The target was a glutaredoxin domain-containing protein from an Actinomycetes bacterium, and the binder was a 124-residue nanobody (VHH).

Target sequence: MNNNYYIDSIILENCPYSIKAENLLKKHNIPINIITVDHDNKHKYKTSQINSFPQLYLKNKLKKDSLLLGGYDDLNYVFTKFKNKQITNKNITQFMNKYKWAKKPTLRLIQLINNNIYE

Starting nanobody: QVQLVESGGGLVQTGDSLRLSCAASGRTEEFLTMGWFRQAPGKERELVAAINVLDGDIYYADFAKGRFTISRDNAKNMLYLRMSSLKPEDTAVYYCAAKVKLLPPKKPENYDYWGQGTQVTVSS

Structure prediction before any mutation:
Amino acid sequence: MNNNYYIDSIILENCPYSIKAENLLKKHNIPINIITVDHDNKHKYKTSQINSFPQLYLKNKLKKDSLLLGGYDDLNYVFTKFKNKQITNKNITQFMNKYKWAKKPTLRLIQLINNNIYE
Amino acid sequence: QVQLVESGGGLVQTGDSLRLSCAASGRTEEFLTMGWFRQAPGKERELVAAINVLDGDIYYADFAKGRFTISRDNAKNMLYLRMSSLKPEDTAVYYCAAKVKLLPPKKPENYDYWGQGTQVTVSS
Repeated sequence: MNNNYYIDSIILENCPYSIKAENLLKKHNIPINIITVDHDNKHKYKTSQINSFPQLYLKNKLKKDSLLLGGYDDLNYVFTKFKNKQITNKNITQFMNKYKWAKKPTLRLIQLINNNIYE
Repeated sequence: QVQLVESGGGLVQTGDSLRLSCAASGRTEEFLTMGWFRQAPGKERELVAAINVLDGDIYYADFAKGRFTISRDNAKNMLYLRMSSLKPEDTAVYYCAAKVKLLPPKKPENYDYWGQGTQVTVSS
């Protein structure tokens, strides 16, 4: 079921961009899981793909795979392009060419940020 | 102009299989979803199955699960509906439809283009 998708959010305490990301997701009632990291432990969350906070992932409750979205700027760009917008094949294809994300996770993200109204 | 033309309908018996075809022409590159709807006499038009043309994701109505298969041939701009284990309650006019916007696939009003329909009649 597509209603099993959520944004898994690894945020740093007192980080302005982590606060912005959390507020954006909560404002729009997006399903979210939050892992709050204190300053002493931030190095434990460094990966080869992302070394800053927040770290935002599209996840499914029933599956192990995930898509790294990036940080606040990446999340905000997705909202700017697709939240409450008229969405066409061309819009999606142009976005995918820029971000190099697979088709299915991209479509699930677009559905999720619009509260799954396309199902 | 976009045109959708269904074929393959007819009279069959309970338990038979039938394959419907829909030929799409015109500006089909704008399609985001294609689907099959059906309408029996005295009933509202209802979704049978839909396919997202970007990622191939498929939605089936509950009555269609396990019996019907939607598929698409990109090169030929063809949409298919294979119906198996047909029952008298499957008797309806079947319509091919397409939508160009990301909208819920179940609602007929979300679809921009429609075929004229093909009759399927399943006898006892």

The site lay in the target's C-terminal region, combining a helical surface from N89 to Q111 with loop residues Q86 to T88 and I117 to E119. The nanobody approached it with all three CDR loops. Numbering runs sequentially along each chain rather than following an antibody scheme.

All structures and binding effects here are model predictions, and experiments might show something different. Each candidate was compared with the parent sequence, the best design up to that point.

## Candidate 1: I58T

The CDR2 edit I58T lowered predicted affinity. I58 had no persistent contact with the target, yet the threonine variant could not be placed reliably. The contacts did not explain this, although isoleucine may have supported the nanobody's own structure.

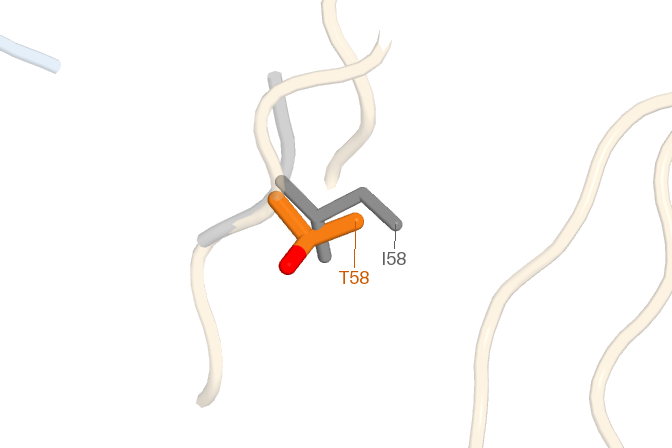
The I58T edit, with no target residue near enough to draw; close-ups show the old side chain in gray, the new in orange and target residues in blue. These views use one predicted model apiece and draw its polar contacts as dashes; the description keeps to bonds found in a majority of the models.

## Candidate 2: E30L

With E30L in CDR1, predicted binding was much weaker. The glutamate had only grazed the target's N89, and the leucine variant had no dependable binding geometry. So marginal a contact offered little explanation for so large a loss.

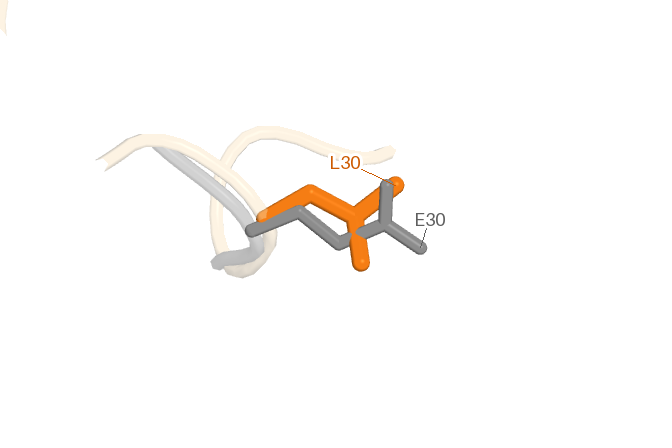
E30L overlaid on the parent's pose, with no target residue close enough to show.

## Candidate 3: P105F and D112N

Two CDR3 edits, P105F and D112N, together improved predicted binding. Phenylalanine rested against the target's E119, as proline had, while position 112 made no lasting contact in either form. The nanobody's K101 stopped packing against the target's Q86. Phenylalanine offers more surface and frees the backbone from proline's ring, but neither edit was tested alone, so the gain belonged to the pair. Both entered the parent sequence.

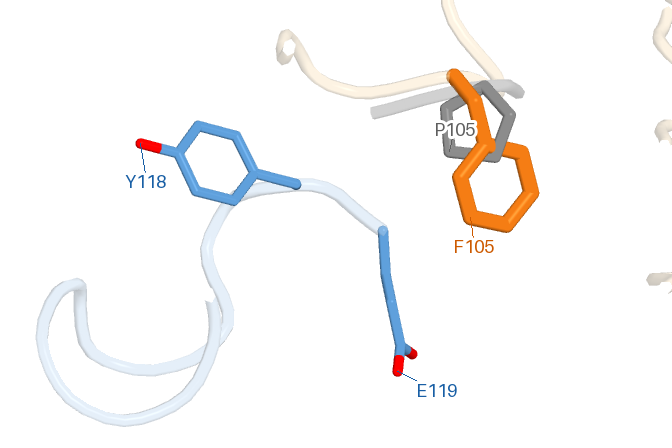
P105F beside target residues Y118 and E119.

## Candidate 4: K101N

K101N, in CDR3, was predicted to be strongly deleterious. The lysine had formed a hydrogen bond with the target's Q86, whereas the variant's placement was uncertain. Asparagine can also donate hydrogen bonds, but it is uncharged and may have been too short to reach the same partner.

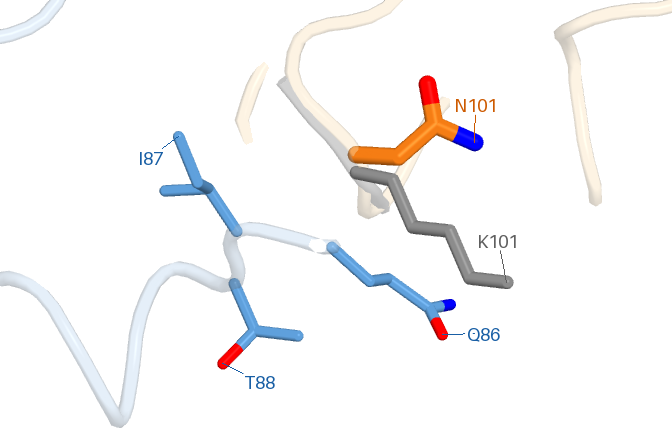
K101N with target residues Q86, I87 and T88.

## Candidate 5: L32V and F105L

Combining L32V in CDR1 with F105L in CDR3 reduced predicted binding. L32 and F105 had lain against the target's N89 and E119, respectively. Valine now only skimmed N89, and leucine only brushed Y118 and E119. In the nanobody, L54 also lost contact with the target's I92, although K101 regained its packing against Q86. Both replacements were smaller, suggesting a looser fit, but their effects could not be separated.

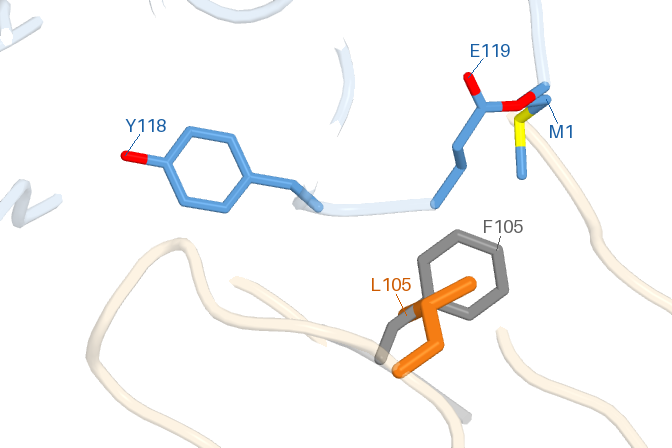
F105L with target residues M1, Y118 and E119.

## Candidate 6: P104M

Predicted affinity was far lower after the CDR3 edit P104M. The proline had sat against the target's Y118, and no reliable complex emerged with methionine. Proline fits well against aromatic rings and restricts the backbone, so a flexible side chain may have sacrificed both fit and loop shape despite remaining nonpolar.

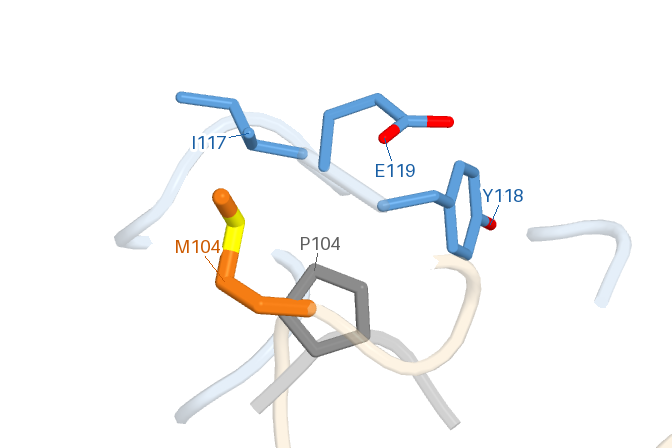
P104M near target residues I117, Y118 and E119.

## Candidate 7: F31E and D57S

F31E in CDR1 and D57S in CDR2 were jointly predicted to be very harmful. The backbone of F31 had hydrogen-bonded to the target's N89, and D57 had formed a salt bridge with its R108. The variant's binding mode was unresolved. Serine cannot make that salt bridge, and glutamate put a charge in place of a hydrophobic ring, so either edit could have been responsible.

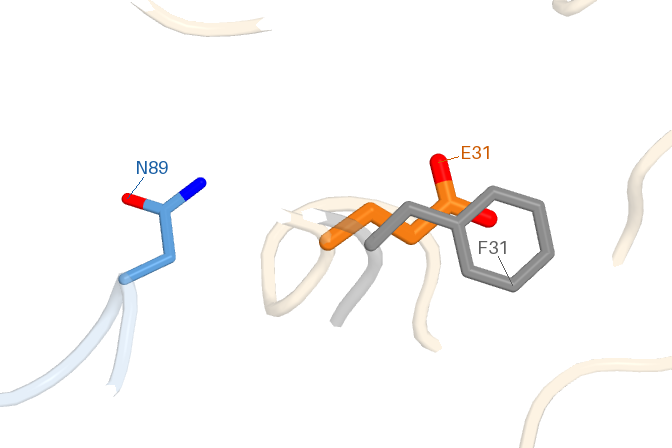
F31E next to the target's N89.

## Candidate 8: D55K and P104D

Predicted binding became much weaker when D55K in CDR2 accompanied P104D in CDR3. D55 had lain along the target's K104 and L107 and formed a salt bridge with R108, while the nanobody's P104 had met Y118. The variant could not be positioned with confidence. Lysine brought positive charge to an already positive patch, and aspartate replaced proline near the acidic E119, making repulsion plausible at either position.

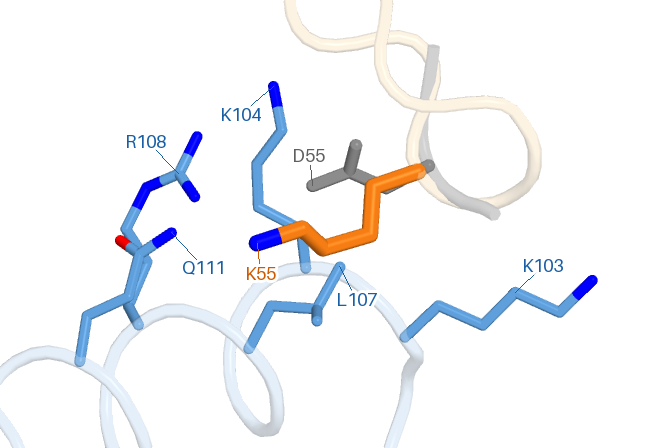
D55K overlaid on the parent's pose, with target residues K103, K104, L107, R108 and Q111.

## Candidate 9: L54Q and K106R

The pairing of L54Q in CDR2 and K106R in CDR3 greatly reduced predicted binding. L54 had nestled against the target's I92 and L107, whereas K106 had no consistent contact. No trustworthy pose was found for the variant. A polar amide is a poor match for those hydrophobic partners, which made L54Q the likelier cause, though it was not isolated.

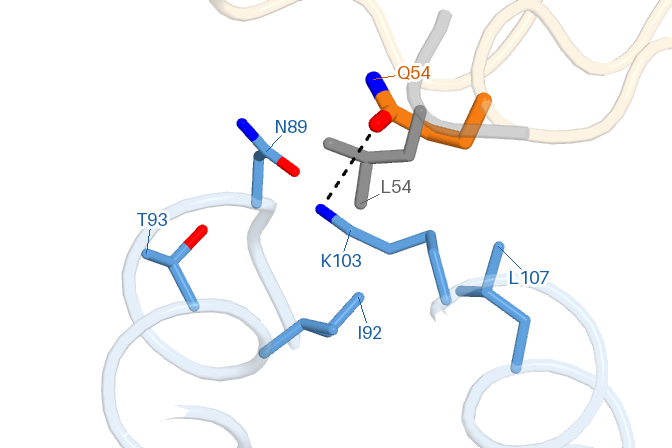
L54Q among target residues N89, I92, T93, K103 and L107.

## Candidate 10: L102T

For L102T in CDR3, predicted affinity was much lower. L102 had made a backbone-to-backbone hydrogen bond with the target's I87, while its side chain fitted against I87 and Y118. The variant's position was poorly defined. Threonine has the same backbone groups but is shorter and more polar, suggesting that leucine's hydrophobic contacts helped hold this segment in place.

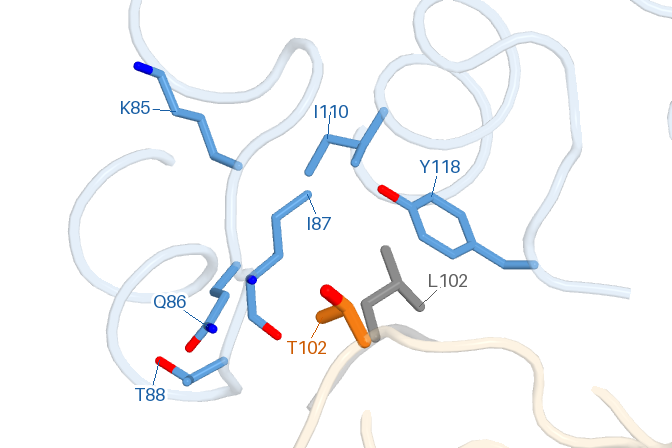
L102T overlaid on the parent's pose, with target residues including I87, I110 and Y118.

## Candidate 11: L32D

The CDR1 edit L32D was predicted to be highly deleterious. Leucine had leaned against the target's N89, and the aspartate variant found no convincing pose. With the target's I87 and I92 nearby, a carboxylate may have been shielded from water without a compensating charge. Like valine earlier, it also had less reach than leucine.

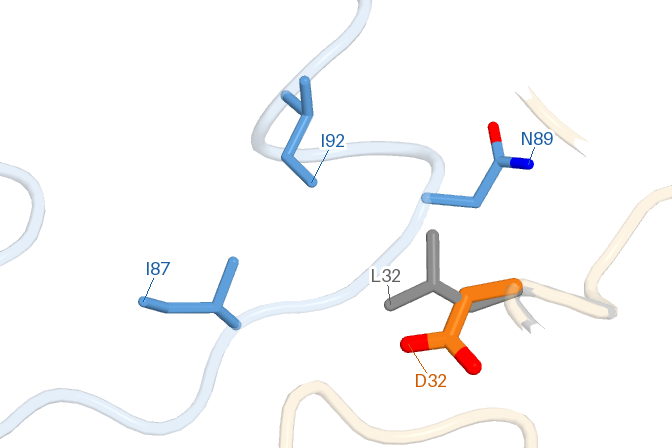
L32D overlaid on the parent's pose, with target residues I87, N89 and I92.

## Candidate 12: P104R

P104R in CDR3 made predicted binding weaker. Arginine contacted the target's I117 and E119 in place of proline's partner, Y118. Elsewhere, the nanobody's D57 gained packing against the target's M1 and R108, and K101 against Q86. However, F31 lost its backbone hydrogen bond to N89, L54 left I92, and L102 left Y118.

These scattered changes suggested a shifted interface. The nearby negative charge of E119 might explain why arginine cost less than methionine, but neither matched proline.

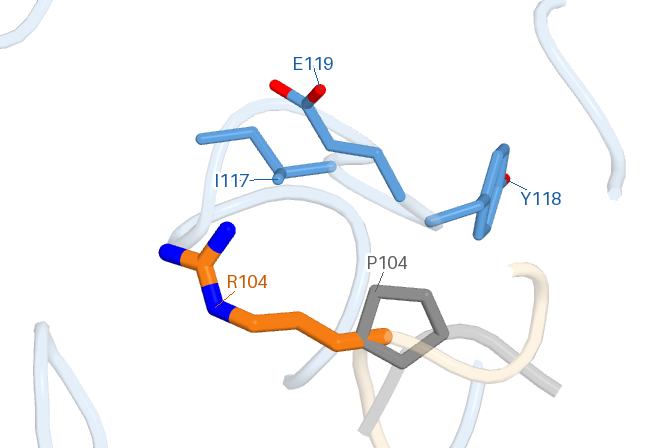
P104R beside target residues I117, Y118 and E119.

## Candidate 13: F31L

With F31L in CDR1, predicted affinity was higher. The backbone hydrogen bond to the target's N89 persisted, and the neighbouring L32 gained contact with the target's I92. The benefit was probably indirect, with a smaller, still hydrophobic side chain letting the loop settle differently. F31L was carried forward.

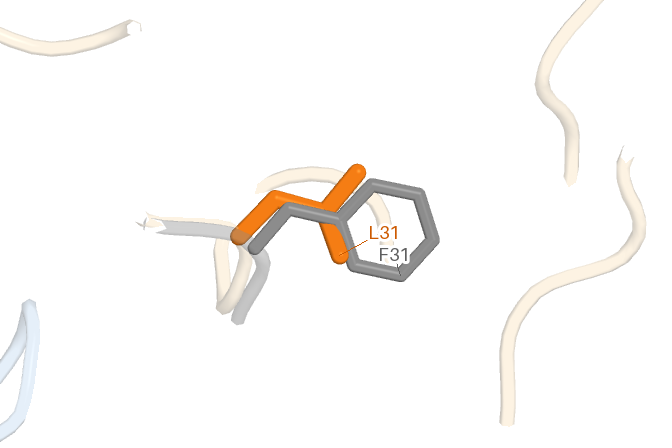
F31L, with no target residue within drawing distance.

## Candidate 14: L54F

The CDR2 edit L54F was predicted to be beneficial. Leucine had contacted the target's N89, I92 and L107, whereas phenylalanine lay against I92, M96 and K103. The nanobody's L102 picked up L107, while L32 gave up I92. The larger ring appeared to suit a surface formed by isoleucine, methionine and probably lysine's hydrocarbon stem, a reading consistent with the earlier glutamine result. L54F joined the parent sequence.

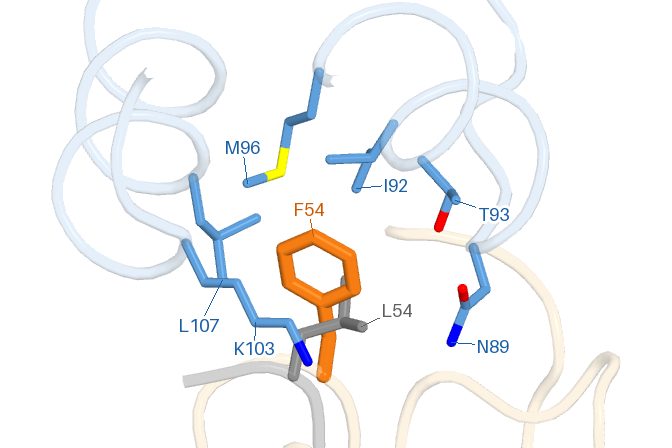
L54F among target residues N89, I92, T93, M96, K103 and L107.

## Candidate 15: D55Q and K101F

Together, D55Q in CDR2 and K101F in CDR3 left predicted binding much weaker. Glutamine stayed against the target's K104 and L107 but lost aspartate's contact with K103 and salt bridge with R108. Phenylalanine lay against the target's Q86 and T88 without lysine's hydrogen bond to Q86. A backbone hydrogen bond present in the parent, between the nanobody's F105 and the target's Y118, also disappeared. Packing apparently did not compensate for the lost polar interactions.

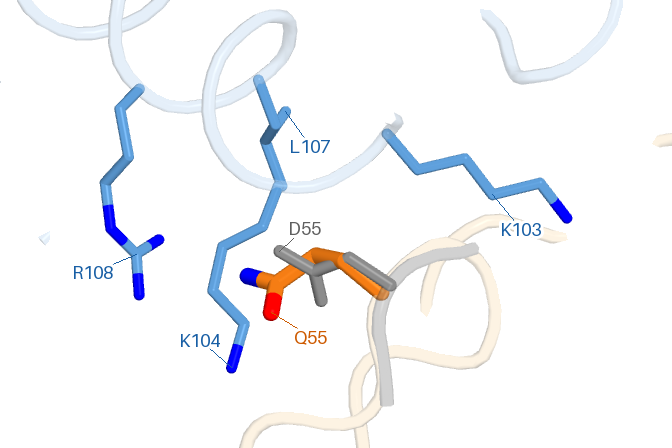
D55Q with target residues K103, K104, L107 and R108.

## Candidate 16: D55W and P104M

A candidate carrying D55W in CDR2 and P104M in CDR3 had far lower predicted affinity. It could not be placed reliably, leaving no clear replacement for D55's salt bridge with the target's R108 or proline's contact with Y118. Tryptophan removed the negative charge, but P104M had already caused a large predicted loss alone, so little could be concluded about D55W.

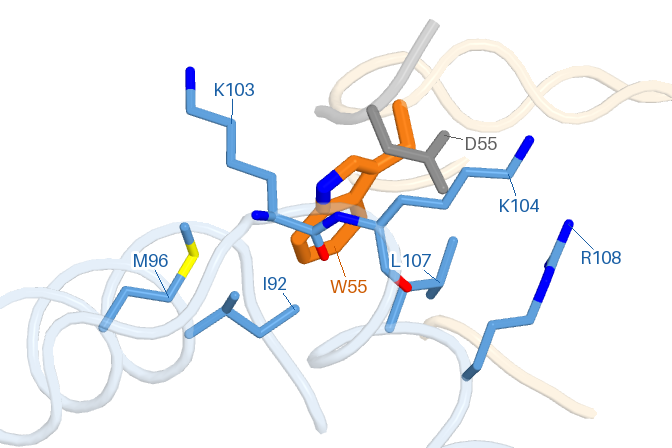
D55W among target residues I92, M96, K103, K104, L107 and R108.

## Candidate 17: L31Y and D55Y

L31Y in CDR1 with D55Y in CDR2 sharply reduced predicted binding. Y31 kept the backbone hydrogen bond to the target's N89. Y55 retained contact with the target's K103, K104 and L107 and hydrogen-bonded to the backbone of K103 and L107, but the R108 salt bridge was gone. The nanobody's F105 also lost its backbone bond to Y118, and K106 its contact with E119. The missing charge, the return of an aromatic ring at position 31, or both may have outweighed the new hydrogen bonds.

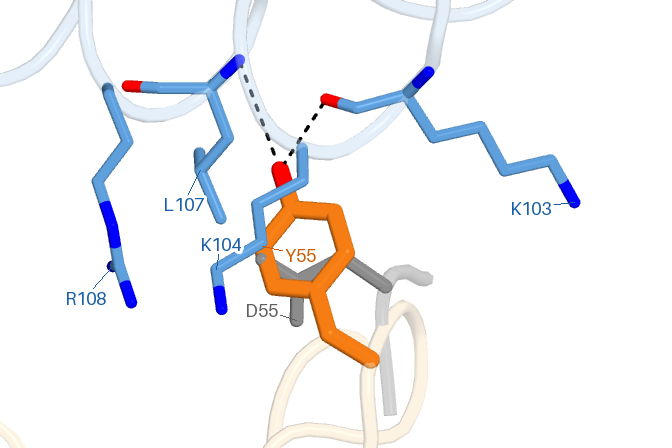
D55Y with target residues K103, K104, L107 and R108.

## What the predictions favored

The best design was candidate 14, which carried F31L, L54F, P105F and D112N. Its predicted binding was much stronger than that of the starting nanobody, and its interface was modelled with confidence.

Final nanobody: QVQLVESGGGLVQTGDSLRLSCAASGRTEELLTMGWFRQAPGKERELVAAINVFDGDIYYADFAKGRFTISRDNAKNMLYLRMSSLKPEDTAVYYCAAKVKLLPFKKPENYNYWGQGTQVTVSS

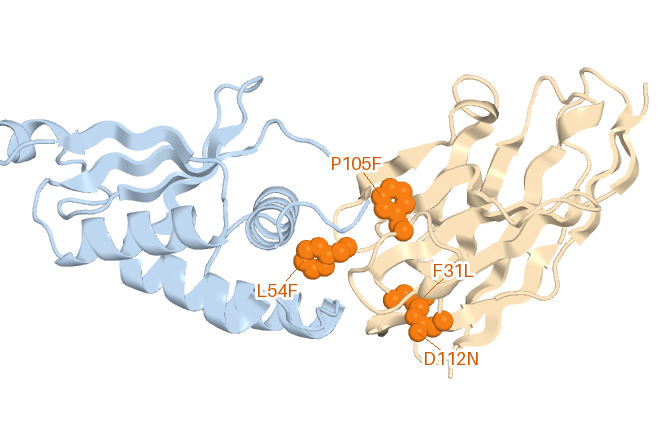
The final complex, with the target in pale blue, the nanobody in pale orange and side chains differing from the start as orange spheres.

The predictions favored hydrophobic side chains of the right size: phenylalanine at nanobody position 54 against the target's I92, M96 and K103, and leucine at 102 against I87, L107 and Y118. In CDR1, they favored leucine at 31 and 32, meeting the target's N89 through the backbone and side chain, respectively. At the target's tail, they favored proline at 104 against Y118 and, on evidence from paired edits, phenylalanine at 105 against E119.

Polar interactions completed the modelled interface. The nanobody's D55 and D57 complemented the target's positive K104 and R108 patch, K101 hydrogen-bonded to Q86, and the backbones of L102 and F105 paired with I87 and Y118. Every candidate that removed either aspartate had much lower predicted affinity, although each also carried another edit.

The predictions argued against polar replacements at nanobody positions 32 and 102 and probably 54, against losing the negative charges at 55 and 57, and against replacing K101 or P104. They also favored keeping E30 and I58, even though those residues made little or no direct contact with the target.